The target is a DinB family protein from a Chloroflexota bacterium.

Target sequence: MPYDEPADLIASAEATIDTIALLLGDISEEVGDTPGAWSIAQILNHLLDTERRYFARVRRLRTESQPQMKVMPDADVTRLTALQAWKLFYKLRQRHIRLLRSLKPGEWRRSGTLSPIGKVTIAGIIRHMSAHDAAHTAQIARRLSGRPG

Starting minibinder sequence: PEEEEEWFEDFDFDDIPPPPLSPEEYFKFHRMQKSFIKLVHRSDDDVKKPLIEELKEILADFLQ

A model of the two together, with the target as the first chain:
């Protein structure tokens, strides 16, 4: 599949932080809350929390033989300010991208289990991360465009 | 291929599950992002803001 190439998966991971950096440049002076919906801070805290999980899973898949992992409940969002969460997410995604660039081609197929989902590979984890990135990048854009709710 | 499709659909990291888009549709989304970022970086300062506003509108409509 065309989207399964390592270079494309890495490019998708990079596009997320490049796009969010561009969007957030417009809000550094005017960060505010929107009642009843996730704020920018909540979205960025969520991205940071999920990035920790993606990164940990990729590291285990690379270093362990068929690790047995579990889906964990999402952490409570809104612990850090938008800028604090953004800075940490950006730094962690950069470390994650360096790890992905260091993978040999065959390592992208290293596998384990993620209960209750089933079998996962590094490539599969990054594809799911890319879809998750896209959803939340759109969500950030909606909040920045003044959408109600 | 069926293993990857099953994992994609069954694997949810978020309170808002990712939409059921094909891998090609996600690739198109990320290509569009890269193209807009390049355009913004090449543009004069007086054109950057309108371009960023257009990107916001495109992204805000994505997955709706």
């Amino acid at each position: 599949m065309p989207y399964d190439e390592p270079a494309d998966l890495i490019a998708s991971a990079e596009a997320t932080i490049d796009t969010i950096a561009l969007l957030l440049g417009d809000i550094s002076e005017e960060v505010g809350d929107t009642p009843g919906a996730w704020s920018i801070a909540q979205i960025l805290n969520h991205l940071l929390d999920t990035e920790r999980r993606y990164f940990a899973r990729v590291r285990r898949l690379r270093t362990e033989s068929q690790p047995q992992m579990k889906v964990m409940p999402d952490a409570d969002v809104t612990r850090l300010t938008a800028l604090q969460a953004w800075k940490l997410f950006y730094k962690l995604r950069q470390r994650h991208i360096r790890l992905l660039r260091s993978l040999k081609p065959g390592e992208w197929r290293r596998s384990g289990t993620l209960s209750p989902i089933g079998k996962v590979t590094i490539a599969g984890i990054i594809r799911h991360m890319s879809a998750h990135d896209a959803a939340h990048t759109a969500q950030i854009a909606r909040r920045l465009s003044g959408r109600p709710g | 291929p069926e293993e990857e499709e099953e994992w994609f659909e069954d694997f949810d990291f978020d309170d808002i599950p990712p939409p059921p888009l094909s891998p090609e549709e996600y690739f198109k989304f990320h290509r569009m992002q890269k193209s807009f970022i390049k355009l913004v970086h090449r543009s004069d300062d007086d054109v950057k803001k309108p371009l960023i506003e257009e990107l916001k509108e495109i992204l805000a409509d994505f997955l709706q």

All structures and outcomes described here are computed predictions, and none has been tested by experiment.

The first trial pairs K56N with A60E in helix 3 of the binder. When it comes to this pair, predicted binding gets far worse. Originally, K56 rests against target L23 and L144, and A60 against target R142 and R147; the variant cannot be placed reliably on the target. Asparagine may lack the reach of lysine's hydrocarbon stem, or glutamate may crowd a site suited to a small residue, but the two effects cannot be separated. The starting design remains the reference, the best design so far and the basis for the next trial.

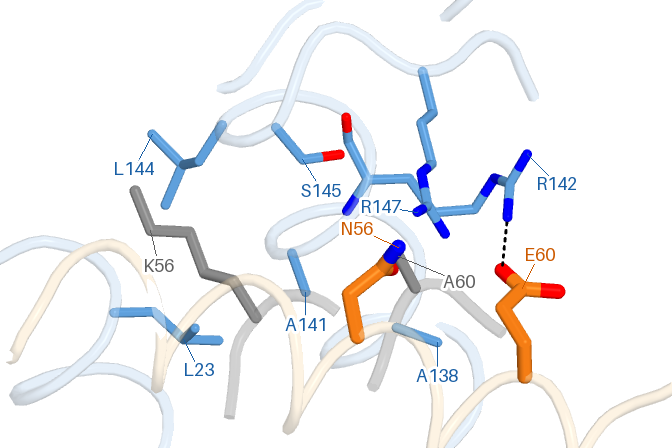
K56N and A60E, with old side chains in gray, new ones in orange, and target residues including L23, R142, L144 and R147 in blue. These views use one predicted model apiece and draw its polar contacts as dashes; the discussion ignores those that don't recur across predictions.

For the E3I variant, altered in helix 1, the predicted strength of binding stays about the same. Although the binder shifts, neither side chain holds a lasting contact, so the added hydrophobic surface apparently finds no partner. E3 is retained.

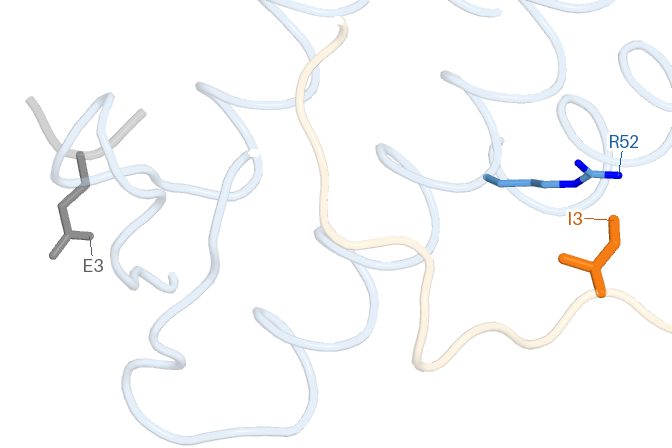
E3I near target R52, with the old binder superimposed on the new pose.

The binder with L55M, in helix 3, is a stronger predicted hit than the reference. Leucine only grazes target T19 and L22, whereas methionine settles against target L22 and L23. Its longer, flexible chain probably reaches this hydrophobic patch more easily. The binder moves, giving up the packing of its F27 against target Y3 and its Q64 against target R142. L55M is carried forward.

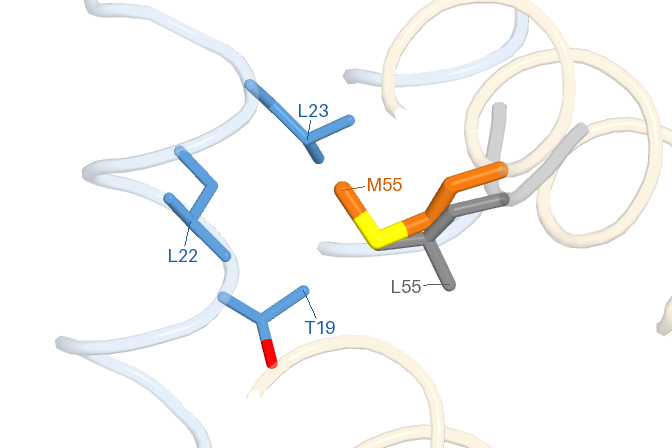
L55M beside target T19, L22 and L23.

For the binder carrying L63I, near the C-terminus, the modelled association is on par with the reference. Leucine covers target A135 and A138, while isoleucine keeps only A138. In the adjusted pose, binder M55 also meets target T19, which may offset the loss. The mutation is not kept.

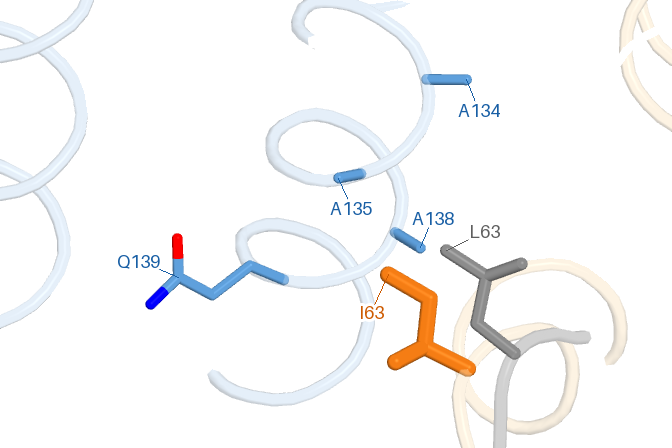
L63I with target A134, A135, A138 and Q139.

Now, when it comes to D10L in helix 1, predicted binding gets better. Aspartate has no stable partner, but leucine lies against target I117 and H128. As the pose changes, binder W7 meets target R127, binder F13 meets target I117, and binder F11 gains a backbone hydrogen bond to target H128. A likely explanation is that leucine can be buried where a carboxylate would resist losing its water, drawing its neighbors in as well. D10L joins the reference.

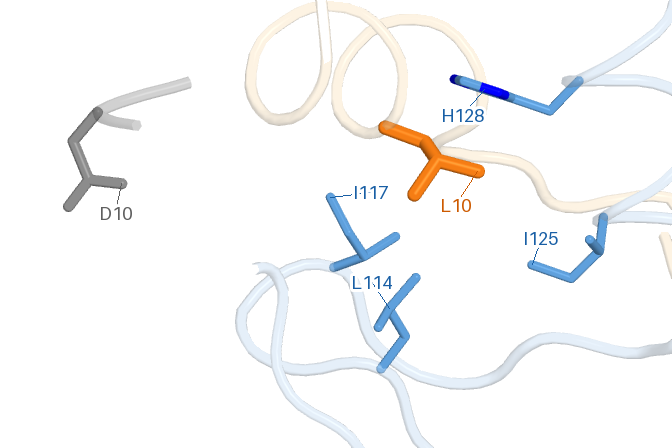
D10L among target L114, I117, I125 and H128, with the old binder superimposed on the new pose.

For the L21F variant, changed in the loop before helix 2, the computed strength of binding shrinks. Leucine brushes target A134; phenylalanine presses more fully against it, and binder Y26 gains contact with target A131. These gains do not explain the decline, though the accompanying shift could mean that the ring is awkward to accommodate. L21 stays.

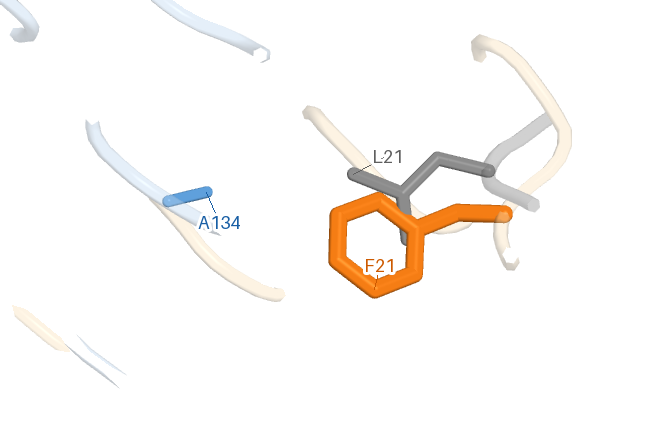
L21F next to target A134.

The binder with D14N and P17N, both in that loop, is a stronger predicted hit than the reference. Position 14 surrenders a salt bridge to target R57, while N17 lightly touches target W38, H46 and H136, where proline had no regular contact. Binder P18 now lies against target Q139, and binder P20 against target A131 and H132. Lost are the contacts of binder W7 and F13 with target R127 and V71, respectively, and binder F11's hydrogen bond to target H128. Removing a proline may let the loop follow the surface better, but neither mutation is tested alone. Both are carried forward.

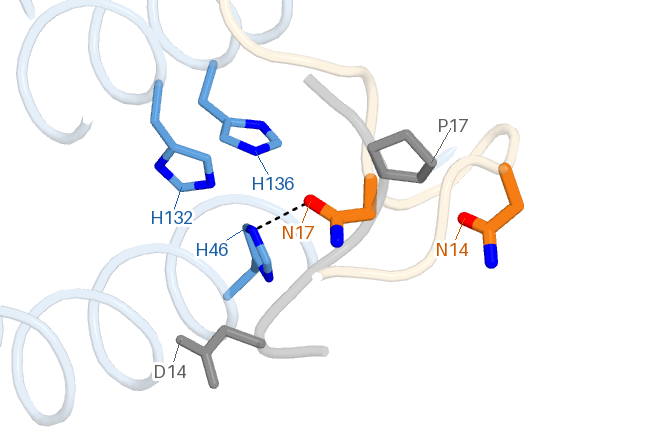
D14N and P17N with target H46, H132 and H136, the old binder superimposed on the new pose.

For the binder carrying F62M, at the end of helix 3, the predicted association is disfavored relative to the reference. Phenylalanine makes glancing contact with target A138, which methionine loses as the pose changes. So light a contact hardly explains the result; the ring may also support the binder's own fold. F62 is retained.

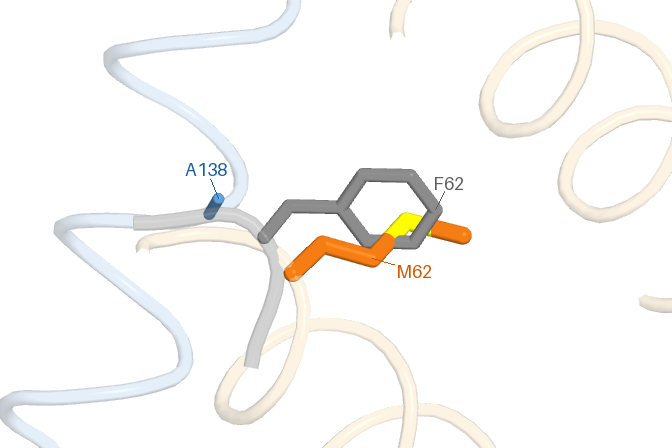
F62M near target A138.

When it comes to N17Q together with F62L, predicted binding gets worse. Glutamine still skims target W38 and H136 but trades target H46 for Q139, and binder P18 gains contact with target A135. Leucine at 62, like methionine, loses touch with target A138. Removal of the ring would fit both declines, although the longer amide at 17 may contribute here. Neither mutation is kept.

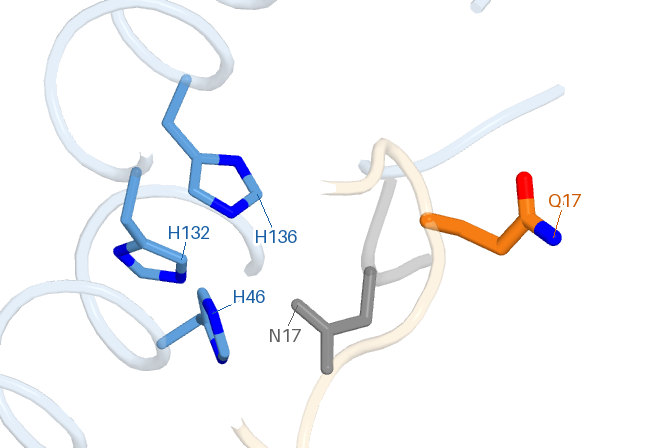
N17Q with target H46, H132 and H136.

For the A60G variant, in helix 3, the predicted strength of binding persists at about the same level. Alanine nestles against target A141, R142 and R147, whereas glycine only grazes target A138, A141 and R142. Among other changes, binder E57 loses its salt bridge to target R147, while binder D61 gains one to target R142. Such exchanges may roughly cancel. The reference keeps A60.

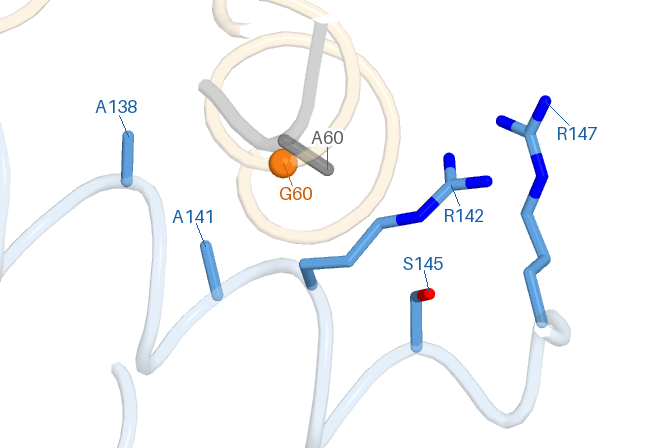
A60G among target A138, A141, R142, S145 and R147.

The binder with E5D, in helix 1, is predicted to be a hit comparable to the reference. The side chain shortens but keeps its charge, and neither version engages the target consistently, so there seems little to gain or lose. E5 stays.

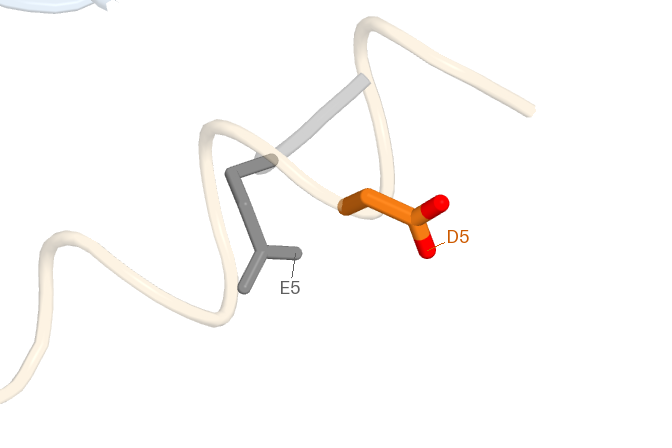
E5D, with the old binder superimposed on the new pose and no target residue near enough to draw.

For the binder carrying I37Y, in helix 2, the computed association is less favorable than for the reference. Isoleucine fits against target A15, D18 and T19; tyrosine retains only D18. The binder repositions, gaining contacts with target P116, I117 and R127 but losing that between its I16 and target W38. The large ring probably fits this helical surface less well than a compact aliphatic group. I37 is retained.

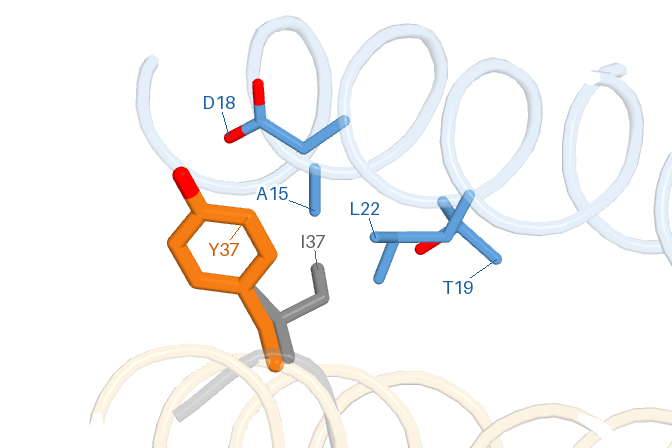
I37Y beside target A15, D18, T19 and L22.

Now, when it comes to F27R in helix 2, predicted binding gets better. In the reference, phenylalanine rests on target P2 and Y3, while arginine merely brushes target M1. Elsewhere, binder F11 gains packing against target I117 and binder L63 a backbone hydrogen bond to target R142, though binder Q33 and K56 lose packing against target T19 and A141, respectively. The local contacts do not account for the improvement; perhaps releasing the target's N-terminus lets other regions settle. F27R enters the reference.

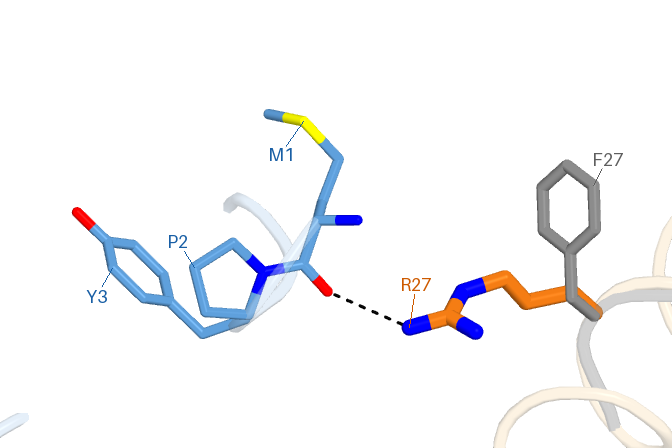
F27R with target M1, P2 and Y3.

For the R42E variant, also in helix 2, the expected strength of binding shrinks. Neither residue maintains contact with the target, yet the pose moves. Binder N17 loses a hydrogen bond to target H136, while binder M55 and K56 gain contact with target T19 and A141, respectively. The charge reversal may act indirectly, through the binder's fold or longer-range electrostatics. R42 stays.

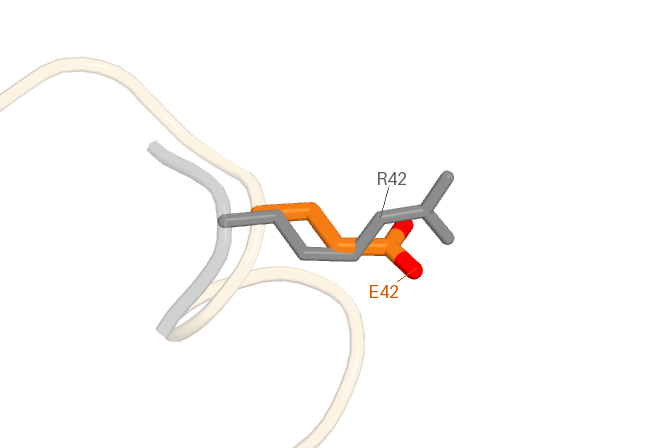
R42E, with no target residue near enough to draw.

The binder with L63A is a comparable predicted hit to the reference. Leucine here spans target A135, A138, Q139 and R142 and makes a backbone hydrogen bond to R142; alanine only skims A135 and R142. Binder F62 picks up a backbone hydrogen bond to the same arginine, which may compensate. As with isoleucine, the exact side chain seems to matter little. L63 is retained.

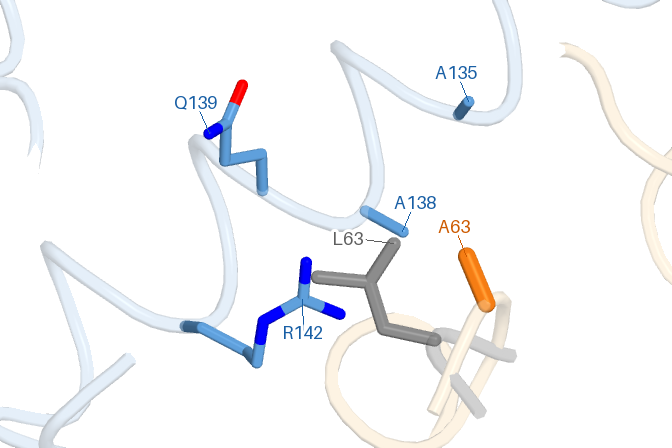
L63A with target A135, A138, Q139 and R142.

For the binder carrying P23L, at the start of helix 2, the modelled association is disfavored relative to the reference. Proline has no persistent target contact, and leucine adds only a faint one with target Y3. The shifted binder gains some packing along helix 3, but its F11 leaves target I117, and its I16 and N17 lose hydrogen bonds to target Q139 and H136, respectively. Proline's rigidity may help to position the preceding loop. P23 stays.

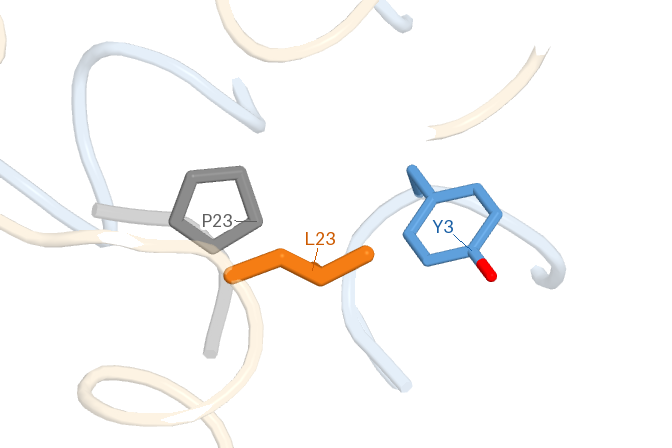
P23L near target Y3.

The best design overall combines D10L, D14N, P17N, F27R and L55M. It is predicted to bind far better than the starting design, and its interface is modelled with confidence.

Final sequence: PEEEEEWFELFDFNDINPPPLSPEEYRKFHRMQKSFIKLVHRSDDDVKKPLIEEMKEILADFLQ

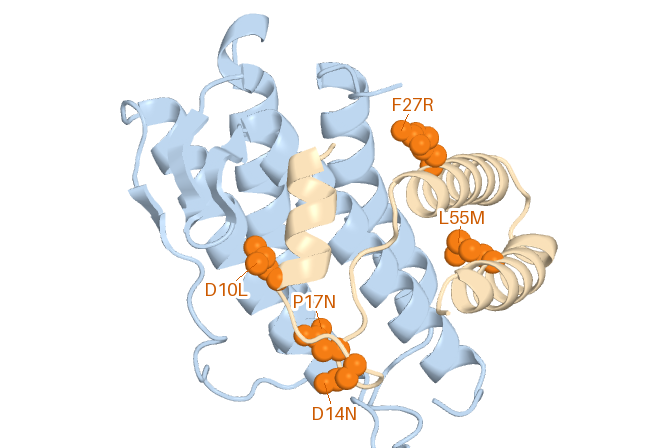
The final complex, with the target in pale blue, the binder in pale orange and side chains that differ from the start as orange spheres.

The predictions favor hydrophobic side chains where they can reach a matching surface: binder L10, alongside W7 and F11, around target I117, and a long, flexible M55 against target L22 and L23. They also favor a compact aliphatic residue at binder position 37, facing target A15 and D18. The binder's loop supplies polar recognition, with its N17 hydrogen-bonded to target H136 and backbone bonds from its I16 and L21 to target Q139 and A131; the asparagines at binder positions 14 and 17 are supported as a pair. In helix 3, the favored arrangement keeps a long K56 against target L23 and L144, a small residue at 60, and acidic E57 and D61 opposite target R147. Arginine is preferred to phenylalanine at binder position 27, while positions 3, 5 and 63 tolerate the substitutions tried.

The predictions argue against the aromatic replacements tried at binder positions 21 and 37, and against combining K56N with A60E. They also favor preserving binder P23, R42 and F62, which touch the target little or not at all but may hold the contacting residues in place.